# Reading an antibody interface on 7,8-dihydroneopterin aldolase

The target, 7,8-dihydroneopterin aldolase: MPLISRHVFVEGLKVEAAIGVYDYEHGRTQPLIIDADIRIGLHLIKGLKDTLNYEMVGNLARDLIARGHIKLVETLAEDLAEAVLALPQAEEVRIRISKPEALADAERSGCTVVMRK

The starting antibody Fv: VH: EVQLLESGGGLVQPGGSLRLSCAVSGITLSRNVMNWVRQAPGKGLEWIGIILPNRLAKYATWAKGRFTISRDNSKNTVYLQMNSLRAEDTAVYYCARLEIIDYGWTGLALWGQGTLVTVSS VL: DIQMTQSPSSVSASVGDRVTITCQSSPSSDYLSVSWYQQKPGKAPKLLIYEASTLYSGVPSRFSGSGSGTDFTLTISSLQPEDFATYYCGGFDTLKFTSTFGGGTKVEIK

Computed backbone of the complex, before any changes:
Amino acid sequence: MPLISRHVFVEGLKVEAAIGVYDYEHGRTQPLIIDADIRIGLHLIKGLKDTLNYEMVGNLARDLIARGHIKLVETLAEDLAEAVLALPQAEEVRIRISKPEALADAERSGCTVVMRK
Amino acid sequence: EVQLLESGGGLVQPGGSLRLSCAVSGITLSRNVMNWVRQAPGKGLEWIGIILPNRLAKYATWAKGRFTISRDNSKNTVYLQMNSLRAEDTAVYYCARLEIIDYGWTGLALWGQGTLVTVSS
Amino acid sequence: DIQMTQSPSSVSASVGDRVTITCQSSPSSDYLSVSWYQQKPGKAPKLLIYEASTLYSGVPSRFSGSGSGTDFTLTISSLQPEDFATYYCGGFDTLKFTSTFGGGTKVEIK
Repeated sequence: MPLISRHVFVEGLKVEAAIGVYDYEHGRTQPLIIDADIRIGLHLIKGLKDTLNYEMVGNLARDLIARGHIKLVETLAEDLAEAVLALPQAEEVRIRISKPEALADAERSGCTVVMRK
Repeated sequence: EVQLLESGGGLVQPGGSLRLSCAVSGITLSRNVMNWVRQAPGKGLEWIGIILPNRLAKYATWAKGRFTISRDNSKNTVYLQMNSLRAEDTAVYYCARLEIIDYGWTGLALWGQGTLVTVSS
Repeated sequence: DIQMTQSPSSVSASVGDRVTITCQSSPSSDYLSVSWYQQKPGKAPKLLIYEASTLYSGVPSRFSGSGSGTDFTLTISSLQPEDFATYYCGGFDTLKFTSTFGGGTKVEIK
């Protein structure tokens, strides 16, 4: 039976970021929740270098955050998606970044981007 | 034919700054992972840093804080900004493309010819 | 940062000789991609081998690479006049996106 698709994912990844457009968001960090679902190639996987290491999602996110204050969650989501798609195995990525503290009446709100090579 | 051409080298005094350019032709830069590498006269290769399509850059520990890599995709050009230059920064500076083949990294398969930077009083 | 310790620093050899060059990475990493480069005076380096053992397109089959873990080897099975050059190993950390070169090995005519 043929393999149709292969996905590597991370759900509920917690990071701290200096992000947001409002004055009270500057000079501090806030929690973000990152969900990533990455379609990878159907090539033969024999070892760790053939697959996409899902640790890369957090590593890339923290590297992007370290560049300084980010105005829009959409920008971080798009930048993270582009960074993941630079990895050899990645073909398509779905990134969702949530701000759990943004709305008092919601568990979270944020942005989802889907990007392909 | 894909080509990389470095420019902007020359003589600069210690403490000075210089911006190098790497002009890319034959491909669209925007999807490519680019590196800067230097080589002091008579010495080995020394990696400086890398820049991803989304402009995320990573650096050798010794280069952080003094060297900055950027890209302008509209000009198909990668830049190396060098600040607080010292005599030991005298070298030929290369740009190089990190390639992907068959879902794997192929190392630095494409190199420019290099541009010489001399840091001297 | 990963360190690549390359040896020997130089080799004096004759045409037809077998030449072996080694690199050792520290610390060990499952995410290290090892490449080998040839450089002639006044020229940019050329890629010979990537992923430790895969021959780059257009590179003569007398060049081969081997190794895993921390120990990597470039072999020239029968040295030719055009092979007198300096050789470098390169390590690319595919997890951190950082690179390092070995110190180089100058292959000289005896």

H: marks heavy-chain residues and L: light-chain residues, numbered sequentially along each chain; target residues have no prefix. Nothing here is measured in a lab: structures and outcomes alike are computed.

The site spans helices and adjoining loops. CDR-H2 lies against D63, L64 and the helical stretch from D79 to A86, while CDR-H3 covers P88 and reaches H43 and E91. CDR-L1 meets L48, K49 and N53, and CDR-L3 rests on M56, L60 and L87. Each mutant is made from the incumbent, the best design so far, and compared with it.

## 1. L:L95S

The L:L95S mutant's predicted affinity stays about level with the incumbent's. In CDR-L3, leucine lies against M56, whereas the smaller serine makes a backbone hydrogen bond with N59. L:Y31 also loses hold of L48 and N53. Gains and losses may cancel, and leucine stays.

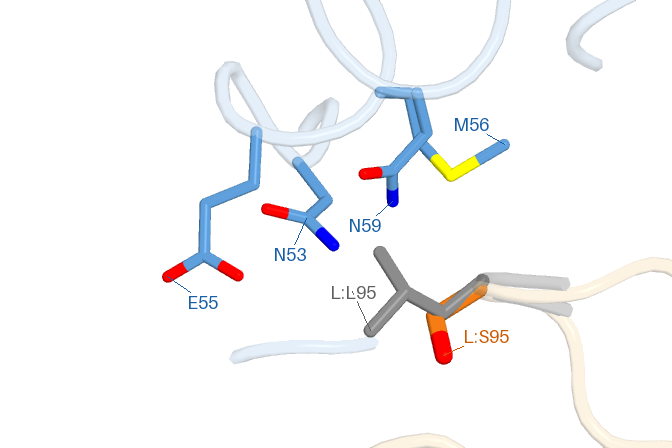
L:L95S near N53, E55, M56 and N59, with the old side chain gray, the new one orange and target residues blue. Each close-up shows one of several predicted models, with close polar atoms joined by dashes; a bond that most other predictions lack is treated as absent in the text.

## 2. H:Y103V, L:L95D, L:F97V

Given H:Y103V, L:L95D and L:F97V, the binder is expected to bind far worse. No reliable complex emerges. In the incumbent, H:Y103 touches G41, H43, P88 and Q89 and hydrogen-bonds to E91, while L:F97 covers M56, L60 and L87. Valines would fill less space, and aspartate would put charge beside M56, but the blame cannot be divided.

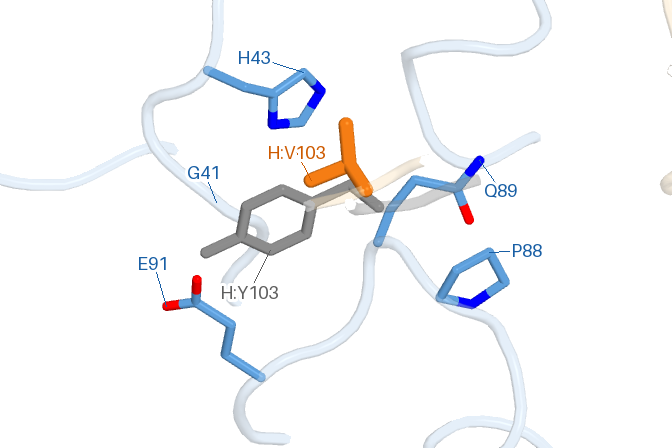
H:Y103V with G41, H43, P88, Q89 and E91.

## 3. H:P53V, H:Y103N, L:L95F

The mutant with H:P53V, H:Y103N and L:L95F looks like a large step backward in predicted binding. Its placement is too uncertain to read contacts. It gives up a rigid proline against A86 and the tyrosine reaching E91, and enlarges the side chain on M56. Any of these could contribute.

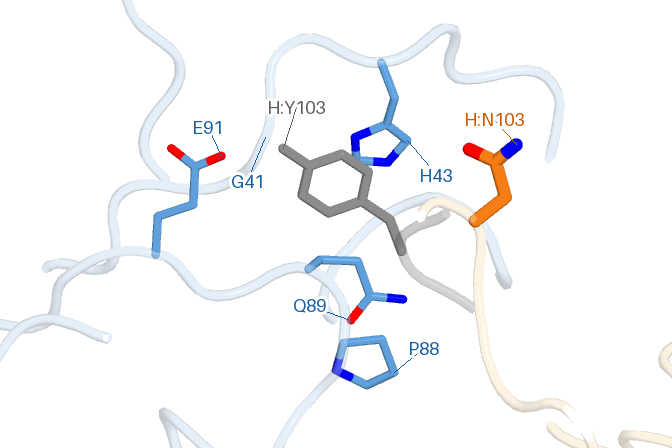
H:Y103N, laid onto the incumbent's pose, with G41, H43, P88, Q89 and E91.

## 4. H:Y103W

H:Y103W is predicted to reduce affinity sharply. This single mutation leaves no dependable binding arrangement. Tryptophan is aromatic too, but it is bulkier and lacks a hydroxyl, suggesting that the spot between H43 and E91 needs tyrosine's shape, its hydrogen bond, or both.

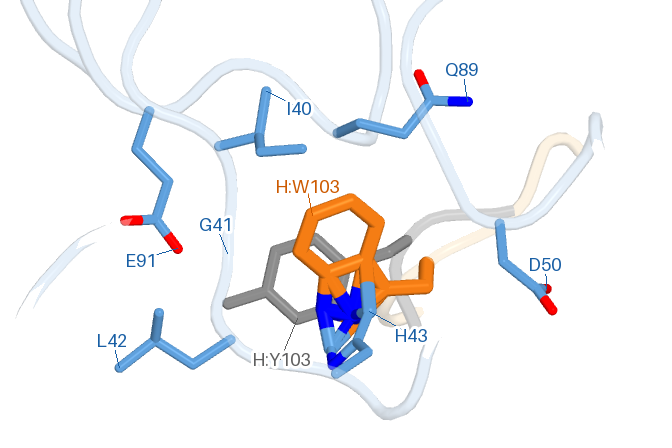
H:Y103W amid I40, G41, L42, H43, D50, Q89 and E91.

## 5. H:I100L, L:Y31D, L:L95W

With H:I100L, L:Y31D and L:L95W, predicted affinity sinks far below the incumbent's. The model cannot place this mutant with confidence. The original residues touch P88, L48 and N53, and M56, respectively. Altered branching, a lost ring and added bulk are all possible causes.

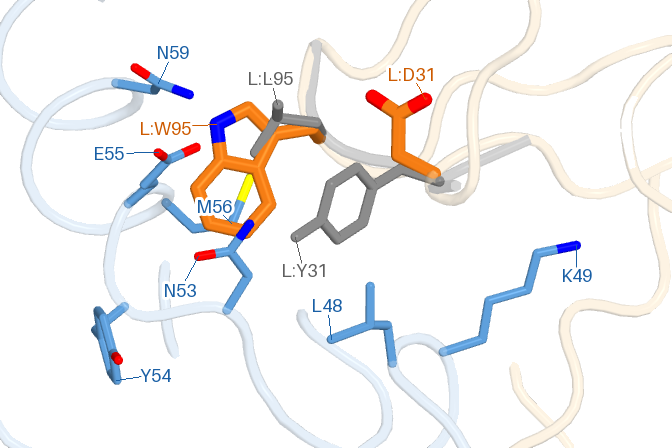
L:L95W and L:Y31D, laid onto the incumbent's pose, near L48, K49, N53, E55, M56 and N59.

## 6. L:L95Y

If the binder carries L:L95Y, it is expected to bind better. Tyrosine keeps leucine's contact with M56, leans on N59, and hydrogen-bonds to E55 and N59, although L:Y31 slips off L48. This helix offers nonpolar and polar groups side by side, and tyrosine seems to serve both, where leucine and serine each serve one. The mutant becomes the incumbent.

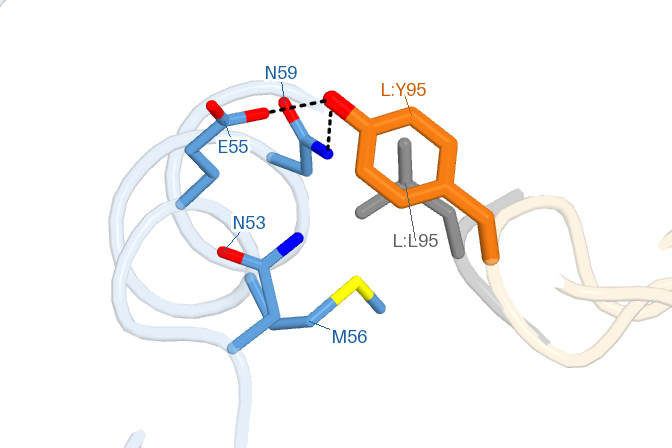
L:L95Y with N53, E55, M56 and N59.

## 7. L:F97L

The L:F97L mutant looks like an improvement in the prediction. Phenylalanine now touches M56 and L87; leucine keeps only M56. Elsewhere, H:L52 settles against A86 and L:Y95 against E55, so the smaller side chain may let the interface seat better. The mutation is carried forward.

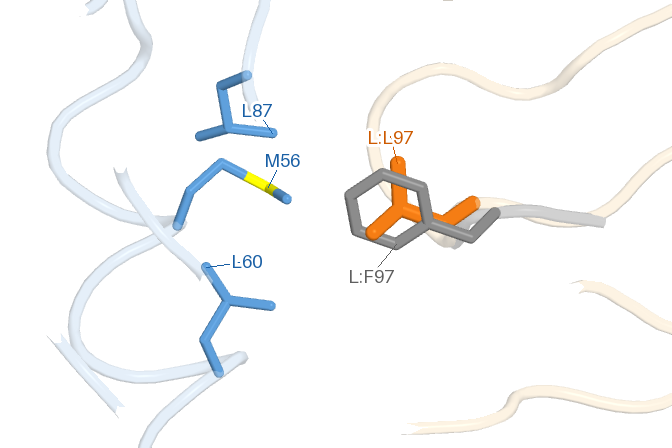
L:F97L with M56, L60 and L87.

## 8. H:S30R

H:S30R is predicted to leave affinity about unchanged. Neither serine nor arginine makes lasting contact with the target from this CDR-H1 position, so the new charge has no evident partner. The incumbent stands.

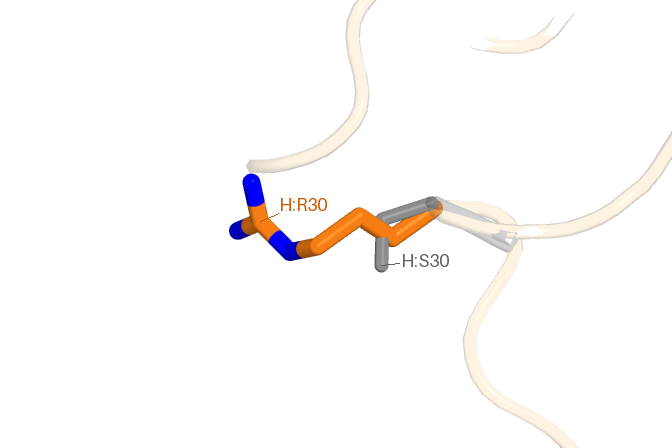
H:S30R, with no target residue close enough to draw.

## 9. H:N54G, H:W105Y

With H:N54G and H:W105Y, predicted affinity rises above the incumbent's. Asparagine hydrogen-bonds to the D79 backbone and touches E82 and A83; glycine only grazes E82. In CDR-H3, tyrosine keeps tryptophan's contact with P88 but not with L87. Meanwhile H:R55 gains a salt bridge to D79, perhaps because glycine frees CDR-H2 to adjust. Neither mutation is tested alone, and both are kept.

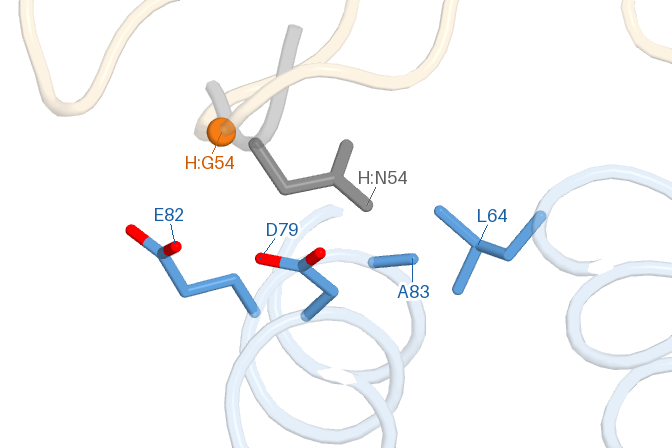
H:N54G with L64, D79, E82 and A83.

## 10. H:S30R

Given H:S30R, the new incumbent is expected to bind much as before. This time arginine forms a salt bridge with E82, where serine has no partner. The cost of shedding water may offset the attraction. Serine remains.

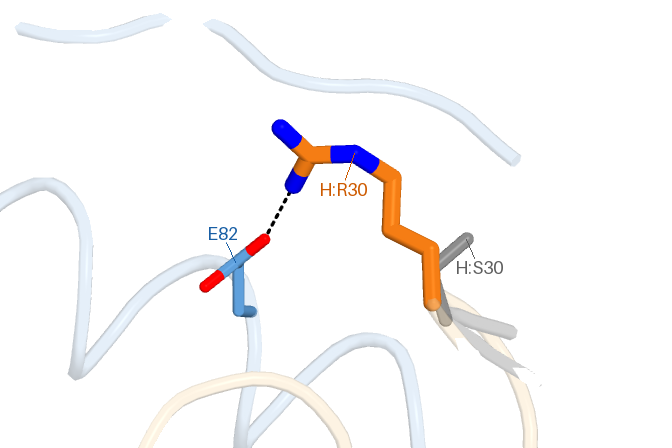
H:S30R with E82.

## 11. L:S29N

The L:S29N mutant looks like a wash in predicted binding. One small polar CDR-L1 residue replaces another, and neither steadily engages the target. The mutation is not kept.

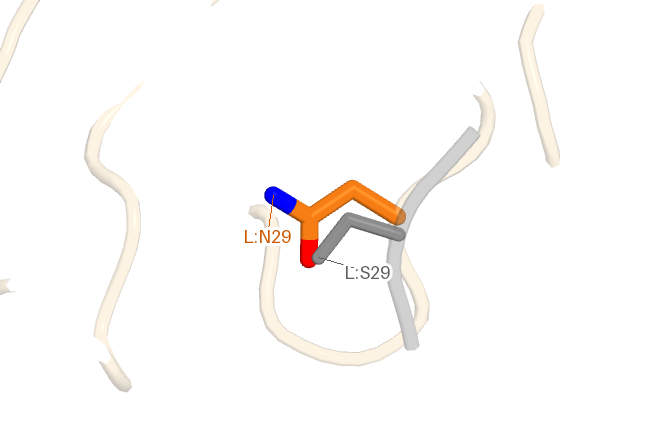
L:S29N, with no target residue close enough to draw.

## 12. H:V33I, H:L56V, L:T54I

Together, H:V33I, H:L56V and L:T54I are predicted to enhance affinity. H:V56 keeps leucine's contacts with D63 and L64 and adds L60, so a compact branched side chain may suit this helix face. H:I33 just brushes A86, which valine does not steadily reach. L:54 stays clear of the target either way, and L:Y95 no longer leans on N59. All three mutations go forward, with the credit unassigned.

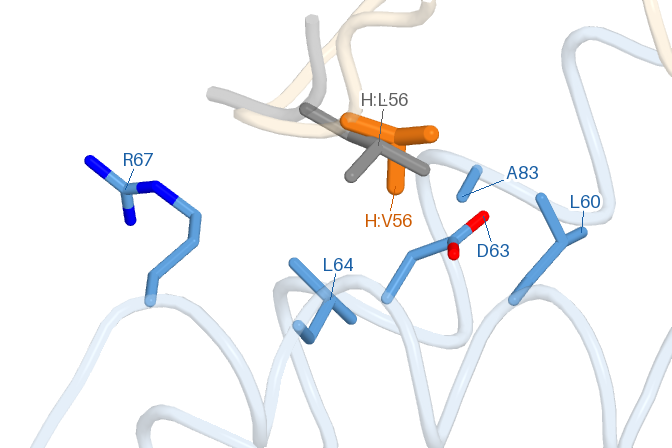
H:L56V with L60, D63, L64, R67 and A83.

## 13. H:R55M, H:K58Y, H:Y103L

With H:R55M, H:K58Y and H:Y103L, predicted affinity falls far below the incumbent's. Methionine escapes arginine's like-charge contact with R67 but forfeits the D79 salt bridge. H:Y58 trades lysine's salt bridge to D63 for a hydrogen bond and packing. H:L103 touches only H43, abandoning G41, Q89 and E91. H:P53 and H:G54 engage E82, while H:V56 leaves L60. Given mutant 4, losing H:Y103 is a plausible cause, though not an isolated one.

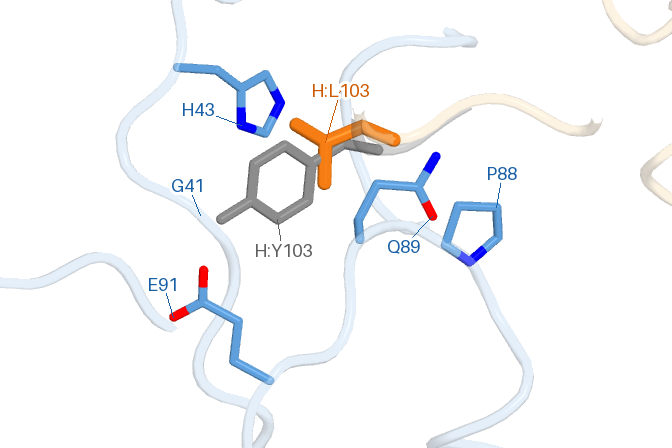
H:Y103L with G41, H43, P88, Q89 and E91.

## 14. L:Y31D, L:L97P

If the binder receives L:Y31D and L:L97P, it is expected to bind worse. In the incumbent, L:Y31 again rests on L48 and hydrogen-bonds to N53; aspartate merely skims K49. Proline lets go of M56. L:D30 and H:L52 also lose their contacts with L48 and A86. New heavy-chain contacts with E82 and P88 apparently cannot repay the lost nonpolar packing, and the incumbent stays.

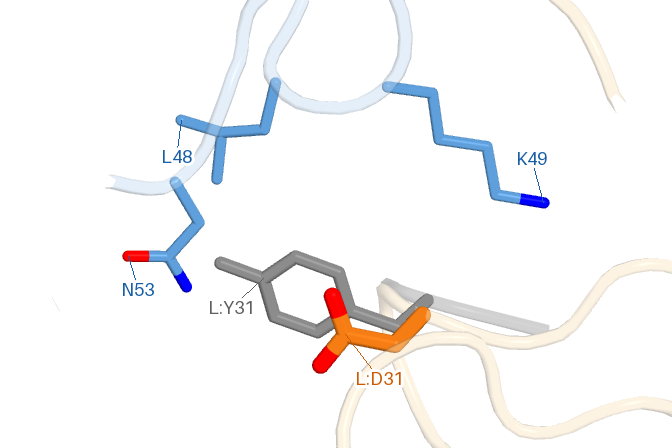
L:Y31D with L48, K49 and N53.

## 15. H:L52D

The H:L52D mutant looks like a major setback in predicted binding. No convincing complex forms in the model. Leucine sits against the methyl group of A86, and aspartate probably puts a charge on a nonpolar surface with nothing to compensate it.

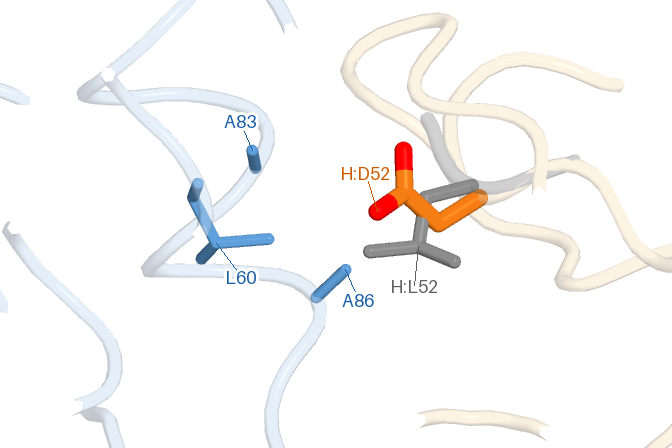
H:L52D, laid onto the incumbent's pose, with L60, A83 and A86.

## 16. H:S30R, H:R55G, H:G104T

H:S30R, H:R55G and H:G104T together are predicted to enhance affinity. H:R30 again forms a salt bridge with E82. H:G55 gives up the D79 salt bridge, but replaces the like-charge contact with R67 by a backbone hydrogen bond. H:104 only grazes P88, before and after. H:R31 now pairs with E82 and hydrogen-bonds to the R116 backbone, and H:P53 meets E82. Since H:S30R alone changes little, the gain probably needs at least one of the other mutations. All three are kept.

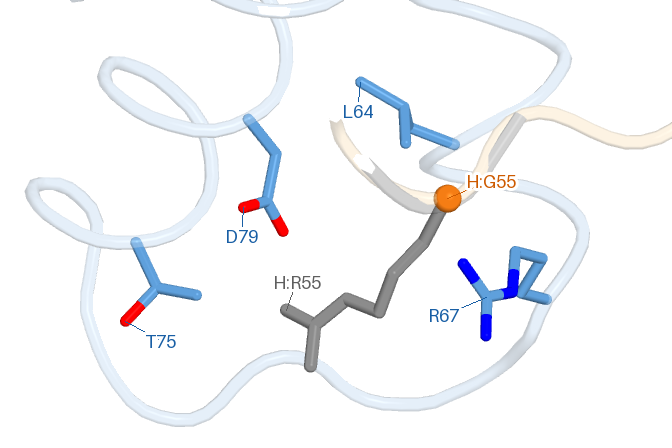
H:R55G with L64, R67, T75 and D79.

## What the target favors

Mutant 16 is the best design overall, predicted to bind far better than the start. It carries H:S30R, H:V33I, H:N54G, H:R55G, H:L56V, H:G104T, H:W105Y, L:T54I, L:L95Y and L:F97L.

Its sequence: VH: EVQLLESGGGLVQPGGSLRLSCAVSGITLRRNIMNWVRQAPGKGLEWIGIILPGGVAKYATWAKGRFTISRDNSKNTVYLQMNSLRAEDTAVYYCARLEIIDYTYTGLALWGQGTLVTVSS VL: DIQMTQSPSSVSASVGDRVTITCQSSPSSDYLSVSWYQQKPGKAPKLLIYEASILYSGVPSRFSGSGSGTDFTLTISSLQPEDFATYYCGGFDTYKLTSTFGGGTKVEIK

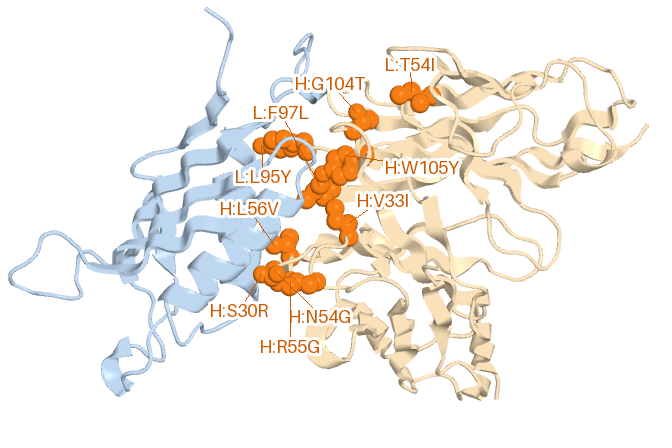
The final complex, with the target pale blue, the binder pale orange and side chains that differ from the start as orange spheres.

The predictions favor tyrosine where packing and hydrogen bonding are available together: H:103 between H43 and E91, L:95 on E55, M56 and N59, and, less directly tested, L:31 on L48 and N53. They favor medium-sized nonpolar residues at H:52 on A86 and L:97 on M56. Evidence from combined mutations also supports valine at H:56, against L60 and L64, and glycines at H:54 and H:55.

Complementary charges complete the modelled interface: H:R30 and H:R31 with E82, H:K58 with D63, and L:E51 with K49. An added salt bridge alone, however, need not help.

Above all, the predictions argue against replacing H:Y103, even with tryptophan, and against putting aspartate at H:52. More tentatively, they discourage stripping the light chain's packing from L48 and M56.